Target, the transcriptional repressor SdpR: MIVTAQAQTDVFRAIADPTRRALLDLLRTGDRTVNELAEPFDMSRPAISQHLRLLLEARLVAVRKEGRQRRYRLNGAAIARVARWAGKFDDTAVKTRKKR

Starting minibinder: EEPWYILSEEEVKLLRKKGKKYDKLEEEVYKELGPEGFDKLPEEVAEKDPELGKVLSIVEENEANLADPSKISEDEIDEALEYLRKRRKKQ

A model of the two together, with the target as the first chain:
């Protein structure tokens, strides 16, 4: 493999940033435009657009043209990869022993 | 109704190559126009400032091409950025 998991399309790199995680959280409830995604943040629209571009590069989101704007939707398959990785650690939790 | 697109690996490579330059242009135009001006149609901006309206239209074209990165025009972006640099030095 010429391109490693550390490449720019790495889902884990993309979600390390708290702003990008918050953007993904917003998309859980439906697709949104850039303006709608920017509204809850004290950041400029270009700053939000830059984060969305990084999510698009990681294929964490799908995009659709809507008139003069872009609308984004969560790519659930990409998120599922993170969930499966994290789920591997569920069996390392300390189990409570029942009293008998 | 327009389809939803997930970029191919090849499109991701193009967007990675071109995207920082587009981000810079969008940011510089936003500084020039402010939030309200940035949301206007390029034609509305052009009524007061023809060259700035043209620059805003370049932002819009290349924003649409984030979903089709082969169409992002780095030459247009470079020209627009150079115009803004010169404009600010003249005040």
């Amino acid at each position: 493999m010429i391109v490693t998991a550390q490449a720019q399309t790495d889902v884990f790199r993309a979600i390390a940033d708290p702003t990008r995680r918050a953007l993904l959280d917003l998309l859980r409830t439906g697709d949104r435009t850039v303006n709608e995604l920017a509204e809850p943040f004290d950041m400029s629209r270009p700053a939000i657009s830059q984060h969305l571009r990084l999510l698009l590069e990681a294929r964490l989101v799908a995009v659709r043209k809507e008139g003069r704007q872009r609308r984004y939707r969560l790519n659930g398959a990409a998120i599922a990869r993170v969930a499966r990785w994290a789920g591997k650690f569920d069996d390392t939790a300390v189990k409570t022993r029942k009293k008998r | 109704e327009e389809p939803w697109y997930i970029l191919s690996e090849e499109e991701v490579k193009l967007l990675r190559k071109k995207g920082k330059k587009y981000d810079k242009l969008e940011e510089e135009v936003y500084k020039e126009l402010g939030p309200e001006g940035f949301d206007k149609l390029p034609e509305e901006v052009a009524e007061k400032d023809p060259e700035l309206g043209k620059v805003l239209s370049i932002v819009e074209e290349n924003e649409a091409n984030l979903a089709d990165p082969s169409k992002i025009s780095e030459d247009e972006i470079d020209e627009a950025l150079e115009y803004l640099r010169k404009r600010r030095k003249k005040q």

The site spans the target's strand residues Val61 to Lys65 and Arg70 to Arg73, a helical stretch from Arg45 to Glu57, and nearby loops. It is rich in arginine. The binder's N-terminal loop lies along the strands, and its first helix meets the helical stretch. All structures and binding effects here are computed, and none has been measured. Changed residues are always the binder's, and the partners they contact are the target's.

The first variant has alanine in place of Ser8, lysine in place of Glu9, isoleucine in place of Glu27 and glutamine in place of Tyr30. Ser8 has no stable partner, Glu9 and Glu27 graze Arg59 and Pro46 respectively, and Tyr30 rests on Ser44 and Pro46. The predicted effect on binding is strongly unfavorable. Gln30 loses Ser44, and Lys9 brings positive charge near Arg59. Lost aromatic packing and repulsion could both contribute.

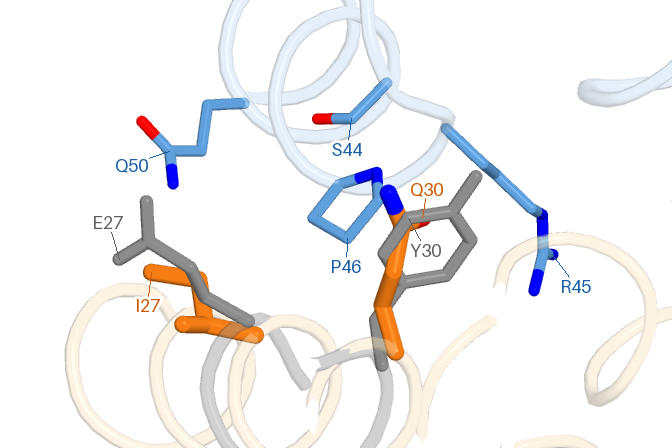
Gln30 and Ile27 near the target's Ser44, Pro46 and Gln50, with old side chains gray, new ones orange and target residues blue. Each close-up shows one of several predicted models, with close polar atoms joined by dashes; the text follows the consensus of the predictions, so the two can differ.

Serine in place of Asp39 changes a second-helix residue with no lasting contact. In this model, the binder appears no better or worse at binding. Serine finds no partner either, and the starting design remains the running best.

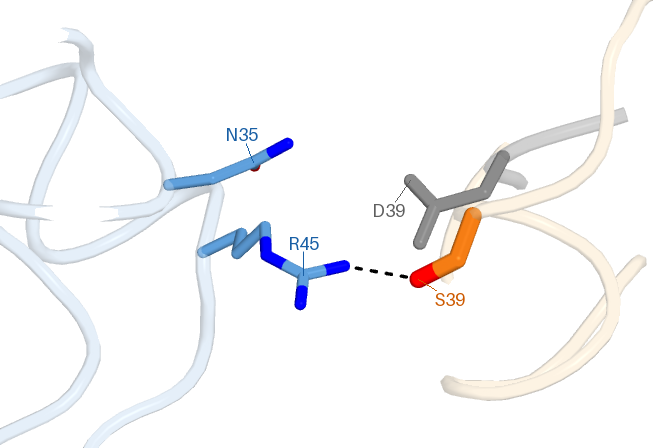
Serine in place of Asp39, with the target's Asn35 and Arg45.

Lysine in place of Tyr5 alters a loop residue whose backbone hydrogen-bonds to that of Val63. Predicted binding improves, and this variant becomes the running best. The backbone bond persists, so the local contacts do not explain the gain. Elsewhere, the binder's Glu63 gains a backbone hydrogen bond to Arg70.

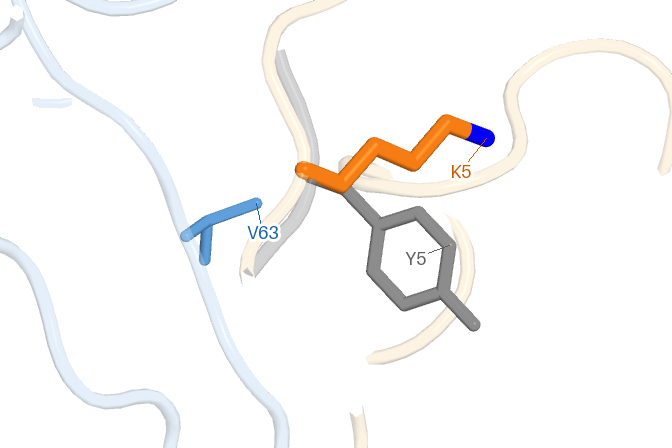
Lysine in place of Tyr5, beside the target's Val63.

The next variant has leucine in place of Glu1, asparagine in place of Leu7, tyrosine in place of Glu63 and methionine in place of Leu66. Glu1 brushes Arg64, Leu7 packs against Leu56, Glu63 forms a salt bridge with Arg70, and Leu66 leans on that arginine. Following these changes, modelled binding is greatly reduced. Tyr63 reaches Val34 and Gln69, and Met66 reaches Arg53, but the salt bridge and the Leu56 contact disappear. The added packing may be poor compensation for a charge pair and a hydrophobic contact.

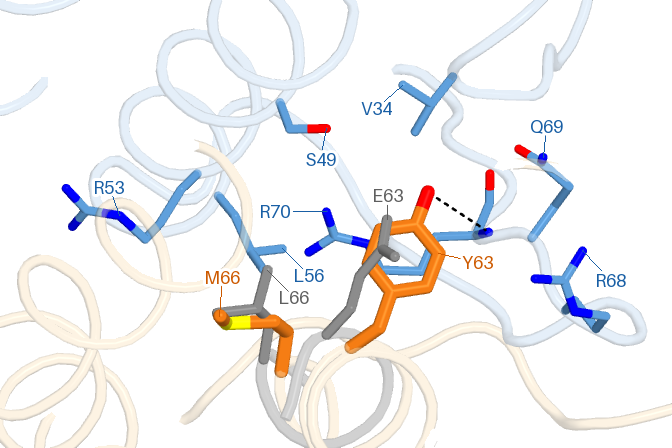
Tyr63 and Met66 with the target's Val34, Arg53, Gln69 and Arg70.

Another combines aspartate in place of Glu9, glutamine in place of Asp23, tryptophan in place of Leu41 and phenylalanine in place of Ala67. Glu9 and Leu41 lightly touch Arg59 and Arg68 respectively, Asp23 pairs with Arg53, and Ala67 sits against Val63. The predicted effect is unfavorable. Asp9 pairs with Arg59 and both aromatics add packing, but Gln23 gives up Arg53 while hydrogen-bonding to Gln50. The lost salt bridge is a plausible, unisolated cause.

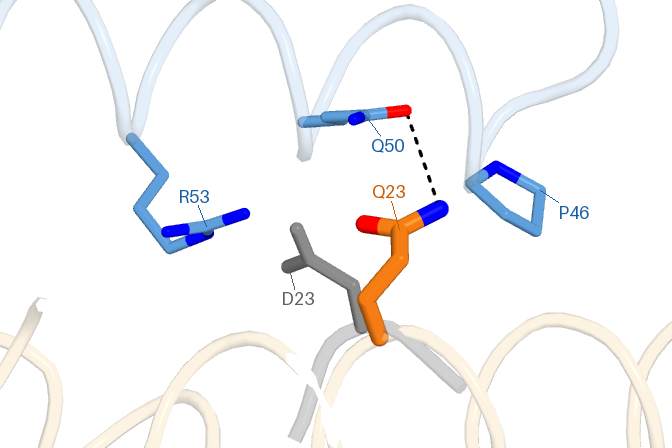
Glutamine in place of Asp23, with the target's Pro46, Gln50 and Arg53.

Threonine in place of Val12 adds a hydroxyl where the first helix meets Glu57 and Arg59. The model leaves binding about where it was. Similar in shape to valine, threonine keeps both contacts, and Val12 stays in the running best.

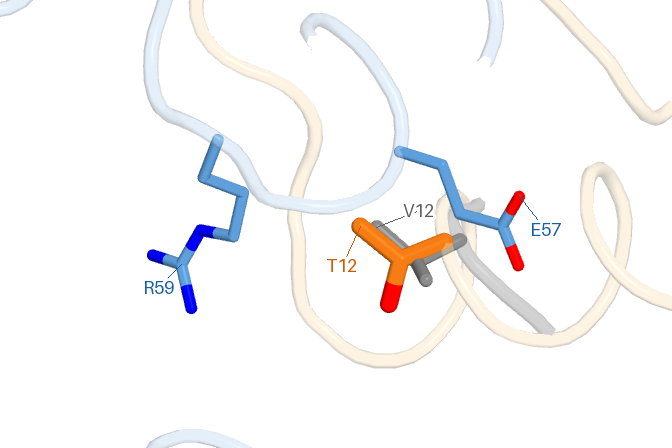
Threonine in place of Val12, with the target's Glu57 and Arg59.

Glycine in place of Glu2 removes a side chain lying against Arg64. Binding-wise, the variant is predicted to be unchanged, and it is set aside. A new backbone hydrogen bond with Lys65 may offset the lost packing.

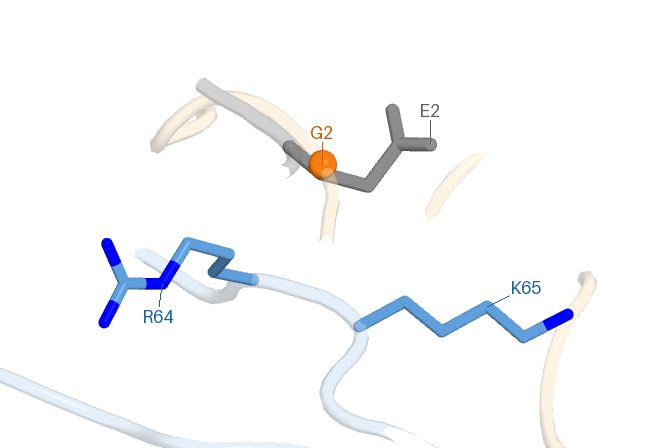
Glycine in place of Glu2, near the target's Arg64 and Lys65.

Valine in place of Ile6 shortens a residue nestled against Arg59, Ala62 and Asn75. Computed binding is essentially unaltered. Valine keeps the same partners, suggesting the extra carbon is dispensable, but the running best retains isoleucine.

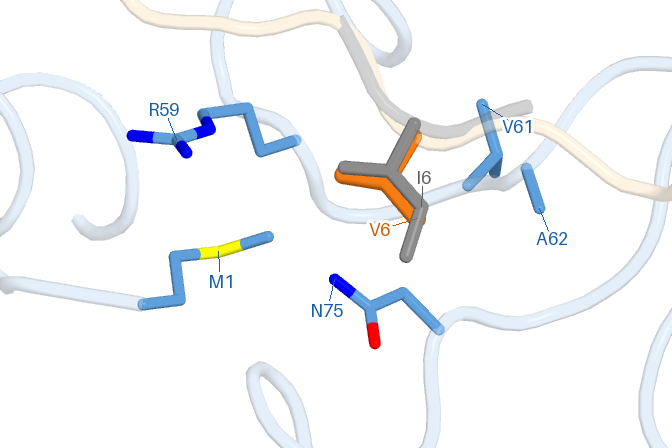
Valine in place of Ile6, among the target's Arg59, Ala62 and Asn75.

The following variant has aspartate in place of Glu1, proline in place of Glu26, methionine in place of Asp39 and isoleucine in place of Leu41. Glu1 and Leu41 make only glancing contacts. Glu26 hydrogen-bonds to Ser49, and Asp39, in the running best, pairs with Arg45 and has a backbone hydrogen bond to Arg68. The prediction is unfavorable. Pro26 loses Ser49, and Met39 has no stable partner. Proline also tends to disrupt helices, making it a reasonable suspect.

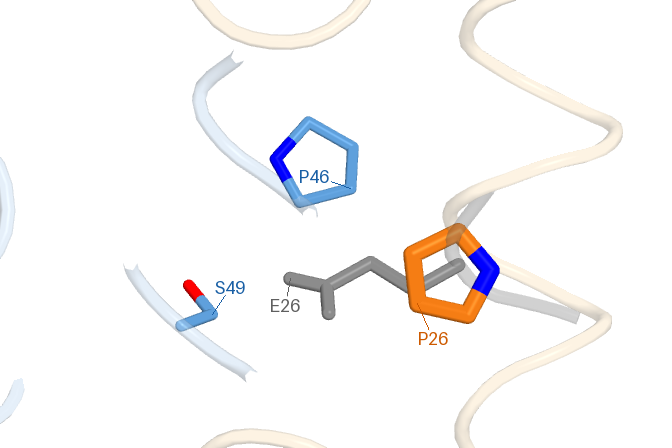
Proline in place of Glu26, with the target's Pro46 and Ser49.

Methionine in place of Arg16 replaces the salt-bridge partner of Asp10. In this model, binding is neither better nor worse, so Arg16 stays. Methionine settles against Glu57, perhaps trading an exposed charge pair for comparable packing.

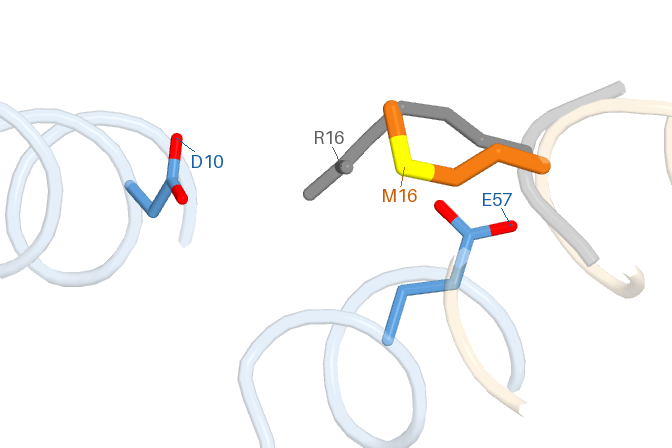
Methionine in place of Arg16, with the target's Asp10 and Glu57.

Next come tyrosine in place of Glu9, phenylalanine in place of Gly19, tyrosine in place of Phe38 and aspartate in place of Glu63. The first three only skim Arg59, Arg53 and Arg68 respectively, while Glu63 pairs with Arg70. Predicted binding is impaired. The new rings all pack against the target, and Asp63 pairs with both Arg53 and Arg70, yet the binder's Asp23 stops packing against Arg53. Crowding around that arginine is one possible explanation.

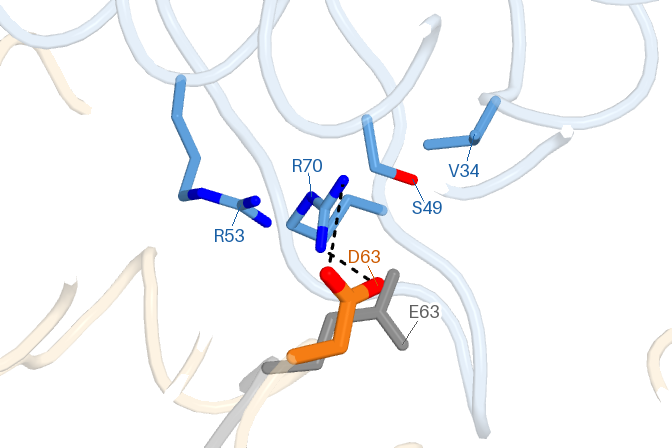
Aspartate in place of Glu63, with the target's Arg53 and Arg70.

Isoleucine in place of Leu66 moves the branch point of a fourth-helix side chain resting on Arg70. Modelled binding is unaltered, and the change is dropped. The contact survives, so either shape seems to fit.

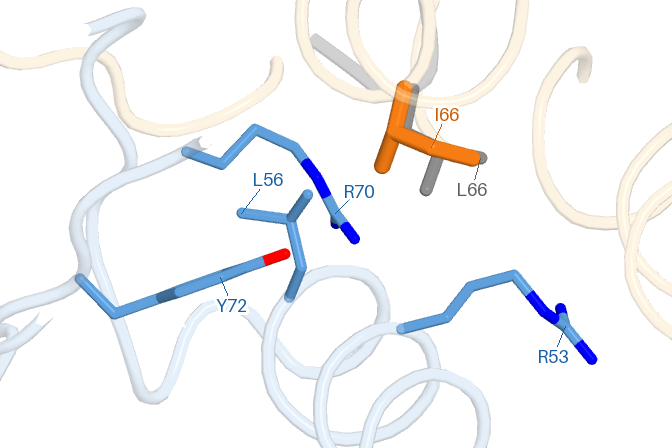
Isoleucine in place of Leu66, with the target's Arg53, Leu56 and Arg70.

Asparagine in place of Asp39 neutralizes the partner of Arg45. No appreciable effect is predicted, and aspartate is kept. Asn39 only grazes Asn35 and Arg45, while the binder's Glu43 picks up Arg68. As with serine, the charge here appears expendable.

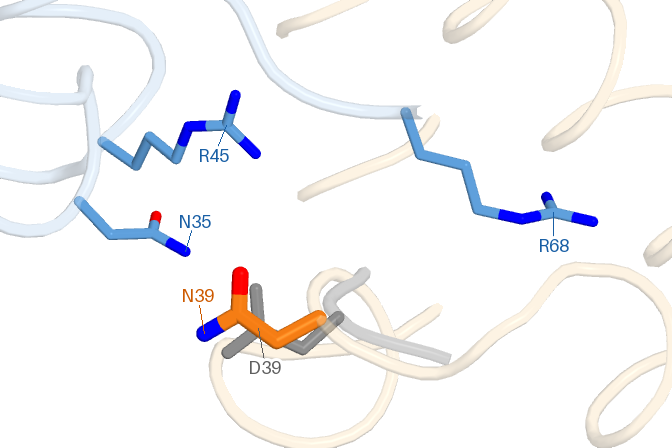
Asparagine in place of Asp39, with the target's Asn35, Arg45 and Arg68.

Tyrosine in place of Pro35 enlarges a residue at the edge of Arg45. The binder appears no better or worse in this model, and Pro35 stays. The ring packs against Arg45, and the binder's Glu26 gains a salt bridge there. The contacts do not explain why this brings no benefit.

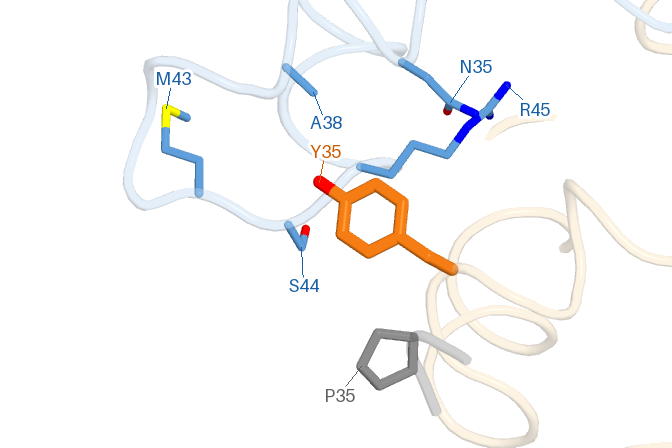
Tyrosine in place of Pro35, near the target's Ser44 and Arg45.

A further variant has phenylalanine in place of Trp4, tyrosine in place of Lys5, methionine in place of Leu15 and serine in place of Lys40. Trp4 lies across both strands, Lys5 bonds to the Val63 backbone, Leu15 covers Arg53, Leu56 and Glu57, and Lys40 brushes Arg68. Binding is predicted to be impaired. Phe4 keeps tryptophan's partners with a smaller ring, Met15 loses Leu56, and Ser40 has no lasting contact. Tyr5 also undoes the earlier gain, which could itself account for the decline.

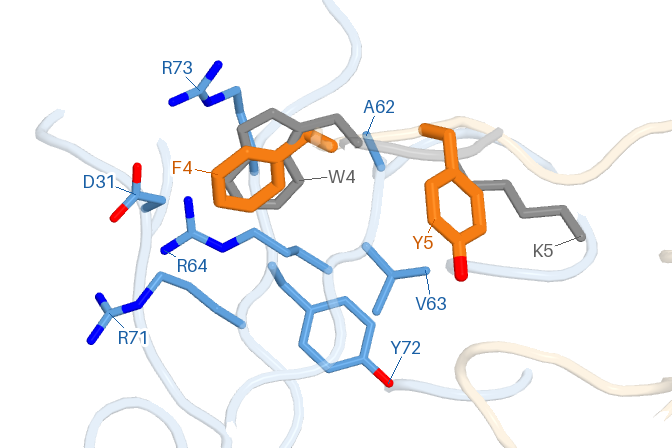
Phe4 and Tyr5 with the target's Asp31, Ala62 to Arg64 and Arg71 to Arg73.

Alanine in place of Glu1 trims a terminal residue that scarcely reaches Arg64. Computed binding is unaltered, so Glu1 remains. Alanine's contact is equally faint, consistent with a loosely held chain end.

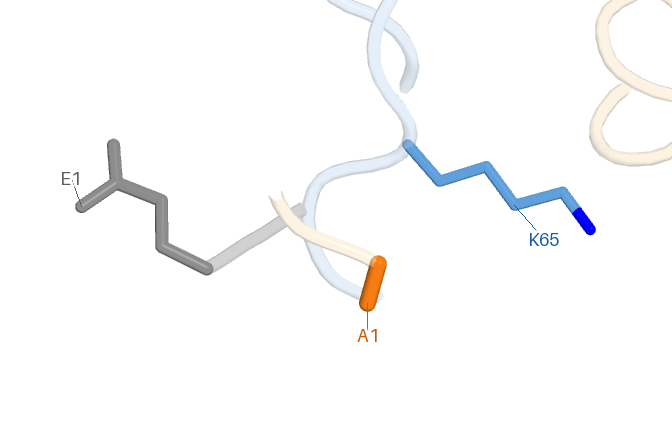
Alanine in place of Glu1 near the target's Lys65, with the old binder overlaid on the new pose.

Another variant has valine in place of Ile6, alanine in place of Val12, isoleucine in place of Ala64 and methionine in place of Ala67. Ile6 meets Arg59, Ala62 and Asn75, Val12 meets Glu57 and Arg59, Ala64 grazes Arg70, and Ala67 touches Val63. The predicted effect is favorable, making this the running best. Val6 keeps its partners, and Ala12 retains only Arg59. Ile64 packs against Lys65, while Met67 extends along Val63, Arg64 and Lys65. Fuller nonpolar coverage of this strand may explain the gain, although neither enlargement is tested alone, and Phe67 added packing in a variant that fared worse.

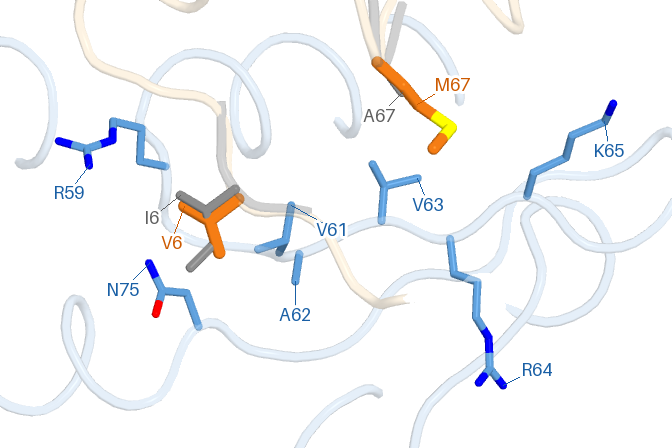
Val6 and Met67 with the target's Arg59, Ala62 to Lys65 and Asn75.

The best design overall carries Lys5, Val6, Ala12, Ile64 and Met67, and is predicted to bind better than the start: EEPWKVLSEEEAKLLRKKGKKYDKLEEEVYKELGPEGFDKLPEEVAEKDPELGKVLSIVEENEINLMDPSKISEDEIDEALEYLRKRRKKQ

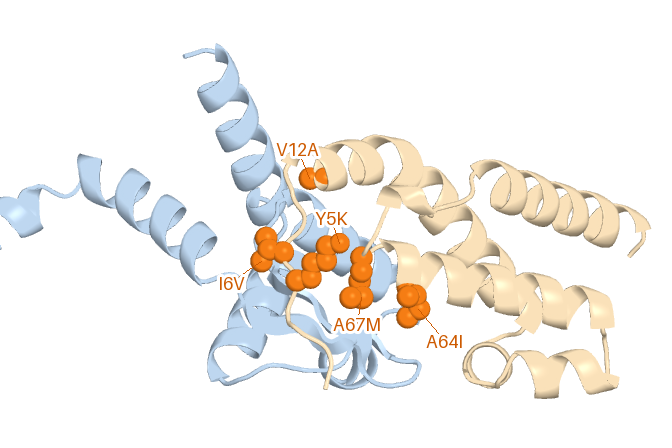
The final complex, target pale blue and binder pale orange, with side chains that differ from the start as orange spheres.

The predictions favor a binder that covers the target's strands with a large aromatic at position 4, a backbone hydrogen bond at 5, where lysine outperforms tyrosine, and a branched aliphatic at 6. Isoleucine at 64 and methionine at 67 appear to suit the target's Val63 to Lys65 stretch. The best design also keeps Leu7 and Leu15 against the target's Leu56, Tyr30 against its Pro46, and Asp23, Glu26 and Glu63 facing its Arg53, Ser49 and Arg70 respectively. Support for these residues comes from combined changes, so their individual importance is uncertain.

Binder positions 1, 2, 12, 16, 35, 39 and 66 tolerate the single changes tried. The predictions caution against positive charge beside the target's Arg59, proline within the first helix, and bulk gained at the expense of the charge pairs with the target's Arg53 and Arg70.